Biochemist: Our target is a YCII-related domain-containing protein from Pantoea: MLFAVRFYDRADRADIRKIYMDAHLQWLESVRSGVLIAGSLREHATAHPDGALWIVEAESKEAVETLLKQDPFWQVGLRHNVDIRLWSKAFDSPVTL

The starting design is an 81-residue minibinder: MSNREKFEKILRRLLEYVKNSLKKAKSEEEAEELRKEFINFGKVAEKFAPYPGLEEARKEYEKELDKIVAEYKKLIRLRNN

Predicted complex (target, then binder):
């Protein structure tokens, strides 16, 4: 199953985001078999990130929850909320970005 | 810079961050919550470091953190008296 995962970051944790960025990226690399797409979100082109969007392949929502809690960003409290929804491709062809 | 020096730089940034947060703390309870949070920050930094042998540096950080928090708790008591 594919899941869309929308993170909402604490505004008062921007320094924490910077301090743990390398740890976060290294962890993401280690889970790329499940986290198929990862990226930050921001309100406009020059804004600082205020969340993230992932596309995750997993067997259940509970598996997604277990995975995301391993993230250094989760463990330092950067993410104050998360929304997890089932996601379906509109087309059968492979997605490339 | 050595792997230990890179890790110690992260820990020093955390200590500066907690000092700034403690200046705004209005109670010893708030200062204690910051201490607990920053203990976790040091553990997460060690856990995700791509190299071993950092336990001593993390423990030295925890000792310094405890000292800093104790100093601010004392200042808070004096101000609130």

How does it sit?

Structural biologist: Binder helix 1 lies against target Asp15, Ile16 and Ile19, while helix 2 covers target Tyr20, Trp27, Pro72, Gln75 and Val76. All structures and outcomes here come from computation, not experiment.

Biochemist: Binder Phe48, in helix 2, rests against target Trp27, Pro72 and Gln75. What happens to affinity with p.Phe48Val?

Structural biologist: Predicted affinity falls sharply. Valine reaches only Pro72, which binder Val44 stops touching. It is probably too short to replace the ring.

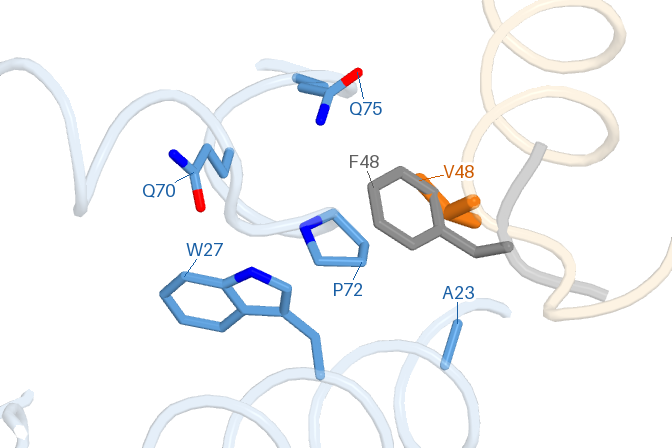
The p.Phe48Val site, old side chain gray and new orange, with target Trp27, Pro72 and Gln75 in blue. The close-ups each come from a single predicted structure, whose polar contacts are dashed; only those that persist from model to model count as bonds in the text.

Biochemist: Next door, binder Lys47 hydrogen-bonds to target Gln75. Gain, loss or no change from p.Lys47Tyr?

Structural biologist: A predicted loss. Tyrosine finds no lasting contact, suggesting that a stiff ring cannot reach the glutamine as flexible lysine does.

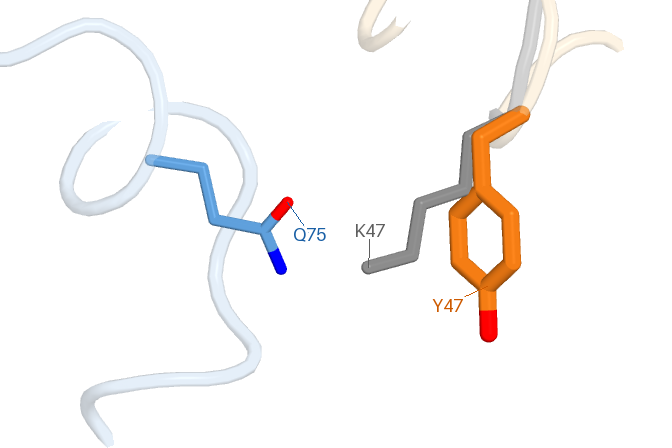
Mutation p.Lys47Tyr beside target Gln75.

Biochemist: Back at binder Phe48, over target Trp27, Pro72 and Gln75, where does p.Phe48Glu stand relative to the parent sequence?

Structural biologist: Far behind in predicted binding. No reliable placement emerges, so I cannot describe contacts. Burying a charge against this largely nonpolar patch is probably costly.

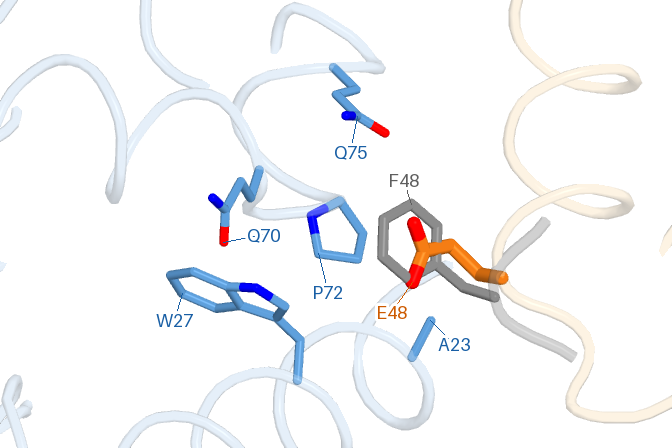
Mutation p.Phe48Glu with target Trp27, Pro72 and Gln75.

Biochemist: Binder Ala49, in a loop, has no consistent target contact. Would you keep p.Ala49Tyr or drop it?

Structural biologist: Keep it; predicted binding improves, and this becomes the parent sequence. Tyrosine lies against target Ala23 and hydrogen-bonds to its backbone, plausibly extending the interface. Binder Ile10 also picks up target Ile19 and Tyr20.

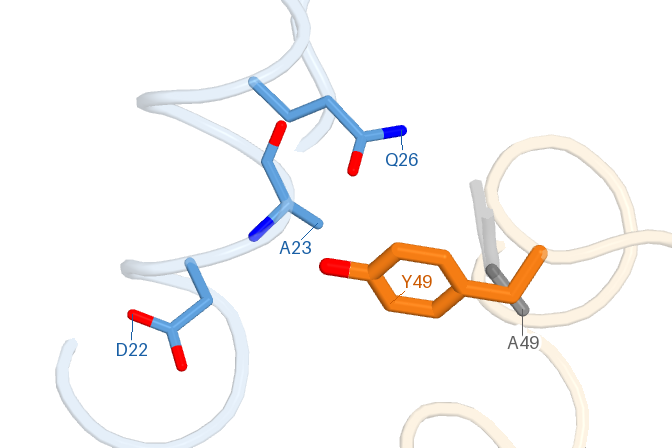
Mutation p.Ala49Tyr with target Asp22, Ala23 and Gln26.

Biochemist: What happens to affinity when p.Phe48Arg replaces the binder's ring on target Trp27, Pro72 and Gln75?

Structural biologist: Computed affinity falls. Arginine retains Trp27 and Pro72 but not Gln75, which also loses its hydrogen bond to binder Lys47. The site seems to want both bulk and nonpolar character.

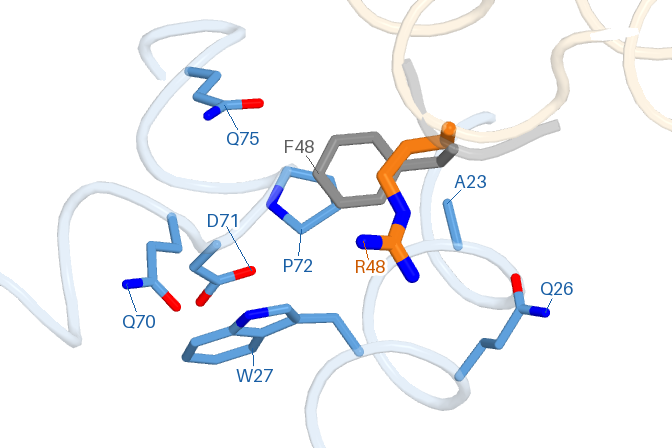
Mutation p.Phe48Arg with target Trp27, Pro72 and Gln75.

Biochemist: Binder Lys6, in helix 1, just grazes target Gln26. Gain, loss or no change from p.Lys6Tyr?

Structural biologist: A large predicted loss. Tyrosine touches and hydrogen-bonds to target Asp22, but binder Ile10 loses target Tyr20, and binder Tyr17 loses target Ile19. Accommodating the ring may disturb how helix 1 sits.

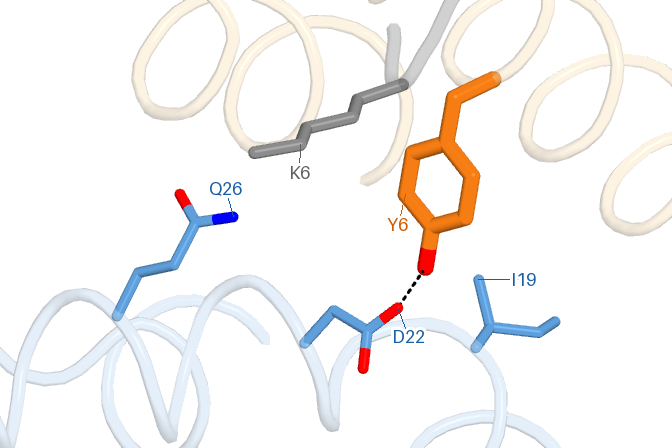
Mutation p.Lys6Tyr with target Ile19, Asp22 and Gln26.

Biochemist: Binder Val44, in helix 2, nestles among target Tyr20, Gln75 and Val76. Where does p.Val44Thr stand against the parent sequence?

Structural biologist: Far behind in modelled binding. Threonine keeps Gln75 and Val76 but loses Tyr20, and binder Phe48 trades target Trp27 for Ala23. Since the two side chains are similar in shape, the likely problem is a hydroxyl where a methyl was buried.

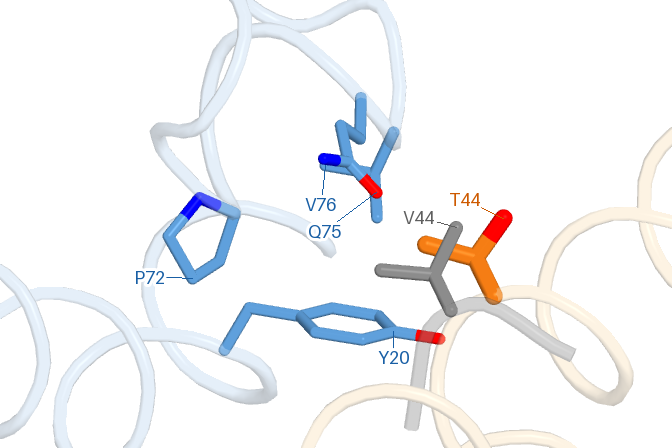
Mutation p.Val44Thr with target Tyr20, Gln75 and Val76.

Biochemist: Binder Ile10, in helix 1, leans on target Ile19 and Tyr20. Would you keep p.Ile10Met or drop it?

Structural biologist: Either way; predicted binding hardly shifts. Methionine touches the same pair, so both hydrophobic side chains apparently serve. Isoleucine stays.

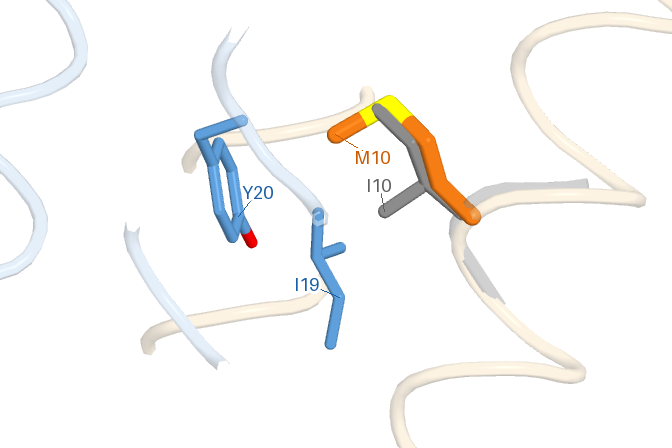
Mutation p.Ile10Met with target Ile19 and Tyr20.

Biochemist: Binder Phe41, in helix 2, contacts target Ile16 and Val76, and its backbone hydrogen-bonds to target Tyr20. What happens to affinity with p.Phe41Met?

Structural biologist: Predicted affinity rises, making this the parent sequence. Methionine preserves those contacts, binder Glu37 gains a salt bridge to target Arg10, and binder Val44 and Phe48 change some partners. A flexible chain may let the helix settle better.

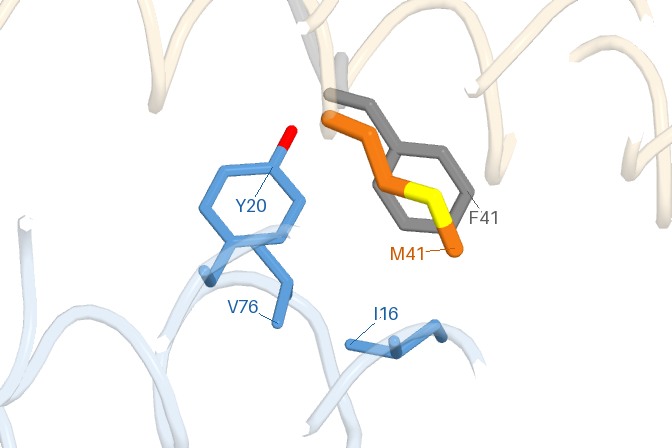
Mutation p.Phe41Met with target Ile16, Tyr20 and Val76.

Biochemist: Binder Tyr49 touches target Ala23 and bonds to its backbone. Gain, loss or no change from p.Tyr49Phe?

Structural biologist: Essentially no predicted change, so tyrosine stays. Phenylalanine gives up the hydrogen bond but lies against target Asp22 and Ala23, suggesting that the ring matters more than the hydroxyl.

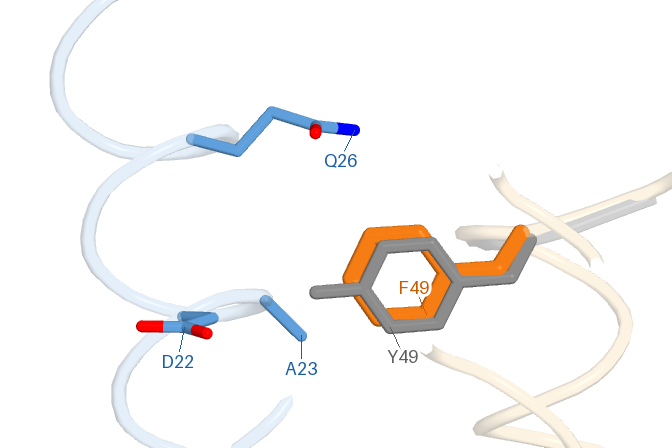
Mutation p.Tyr49Phe with target Asp22, Ala23 and Gln26.

Biochemist: Binder Met41 sits against target Ile16 and Val76. Where does p.Met41Ser stand relative to the parent sequence?

Structural biologist: Behind it in predicted binding. The backbone bond to target Tyr20 survives, but both hydrophobic contacts vanish. Serine is presumably too small and polar to fill the space.

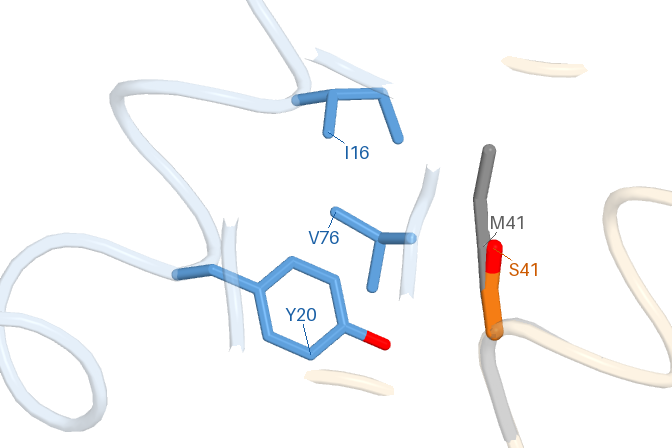
Mutation p.Met41Ser with target Ile16, Tyr20 and Val76.

Biochemist: Binder Tyr17, in helix 1, hydrogen-bonds to the backbone of target Asp12 and touches target Arg13, Asp15, Ile16 and Ile19. Keep p.Tyr17Lys or drop it?

Structural biologist: Either way; computed binding is about the same, and the parent sequence stands. Lysine contacts only Asp15, forming a salt bridge that may offset the lost packing.

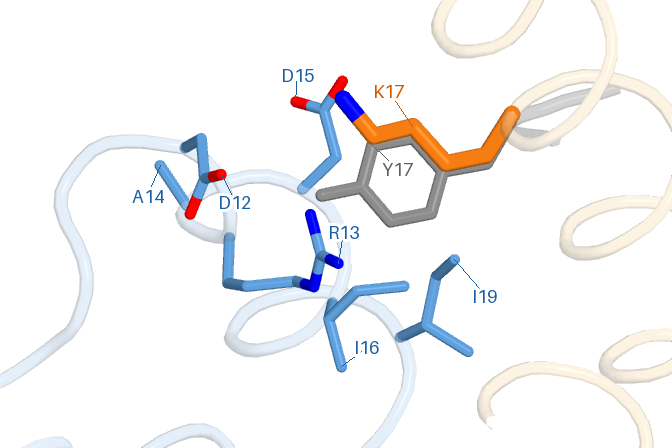
Mutation p.Tyr17Lys with target Asp12, Asp15, Ile16 and Ile19.

Biochemist: And what happens to affinity when p.Tyr17Arg replaces that tyrosine on the same patch?

Structural biologist: Predicted affinity holds steady, so the mutation is not carried forward. Arginine keeps the backbone bond to target Asp12 and pairs with Asp15, but approaches the target's positive Arg13. Attraction and repulsion may roughly cancel.

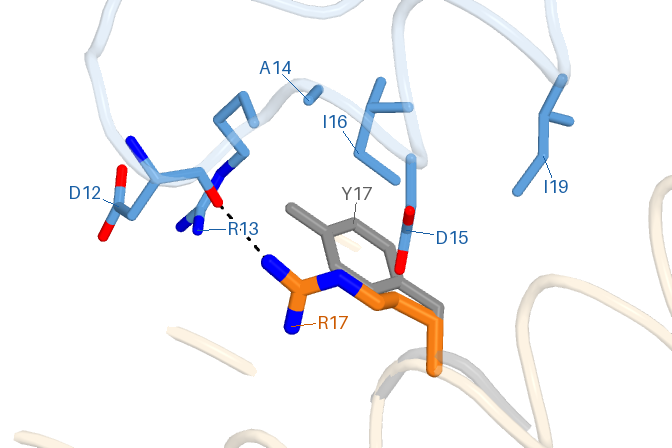
Mutation p.Tyr17Arg with target Asp12, Arg13 and Asp15.

Biochemist: Binder Tyr17 thus still reaches from target Asp12 to Ile19. Gain, loss or no change from p.Tyr17Ala?

Structural biologist: A predicted gain, giving a new parent sequence. Alanine only brushes target Asp15, Ile16 and Ile19, so its own contacts don't explain this. However, binder Phe38 now reaches target Ile16, and binder Phe48 regains target Gln75. Removing bulk may let other residues fit better.

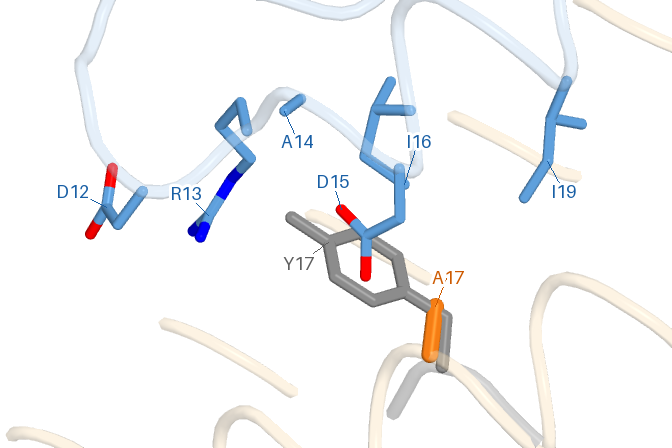
Mutation p.Tyr17Ala with target Asp15, Ile16 and Ile19.

Biochemist: Returning to binder Met41, against target Ile16 and Val76, where does p.Met41Trp stand?

Structural biologist: Behind the parent sequence in expected binding. Tryptophan keeps those contacts, adds target Arg13 and hydrogen-bonds to the Val76 backbone. Yet binder Glu37, Phe38 and Asn40 lose their links to target Arg10, Ile16 and Gln75, respectively. The large ring probably crowds its neighbors.

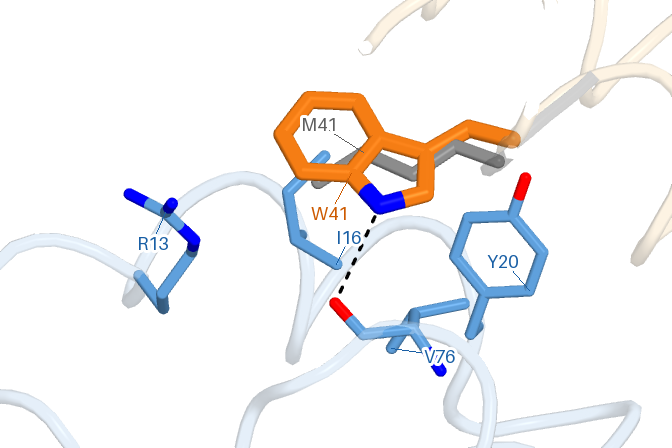
Mutation p.Met41Trp with target Arg13, Ile16, Tyr20 and Val76.

Biochemist: Binder Leu34, in helix 2, scarcely reaches target Arg13. Would you keep p.Leu34Gln or drop it?

Structural biologist: Either way; predicted binding barely moves, and leucine stays. The glutamine and binder Ser21 both hydrogen-bond to target Arg13, while binder Phe48 loses target Gln75. The new bonds may do little more than replace bonds to water.

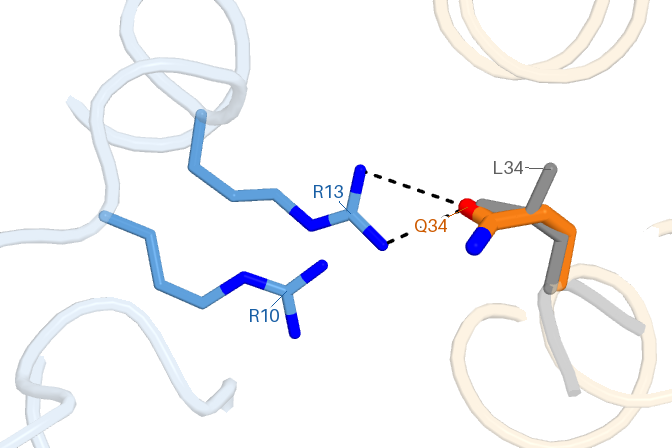
Mutation p.Leu34Gln with target Arg10 and Arg13.

Biochemist: Which variant ranks best overall?

Structural biologist: The one carrying p.Tyr17Ala+p.Phe41Met+p.Ala49Tyr, with a confidently modelled interface and predicted binding far better than at the start: MSNREKFEKILRRLLEAVKNSLKKAKSEEEAEELRKEFINMGKVAEKFYPYPGLEEARKEYEKELDKIVAEYKKLIRLRNN

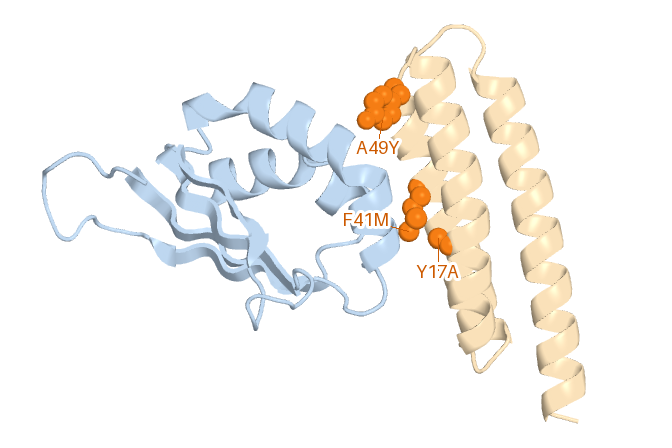
The final complex, target pale blue and binder pale orange, with side chains that differ from the start as orange spheres.

Biochemist: So what does this target want from a binder?

Structural biologist: The predictions favor a nonpolar center: binder Phe48 on target Trp27 and Pro72, Val44 on target Val76, and a flexible, medium-sized Met41 on target Ile16 and Val76. Around it, they favor an aromatic ring at binder position 49 against target Ala23, a hydrophobic residue at 10 against target Ile19, and a small one at 17. Binder Lys47 and Asn40 supply hydrogen bonds to target Gln75, and binder Glu37 pairs with target Arg10 and Arg13.

On the binder, the predictions argue against small or charged residues at 48, a hydroxyl at 44, very small or very bulky side chains at 41, and tyrosine at 6 or 47. They also suggest judging any added contact by what its neighbors lose.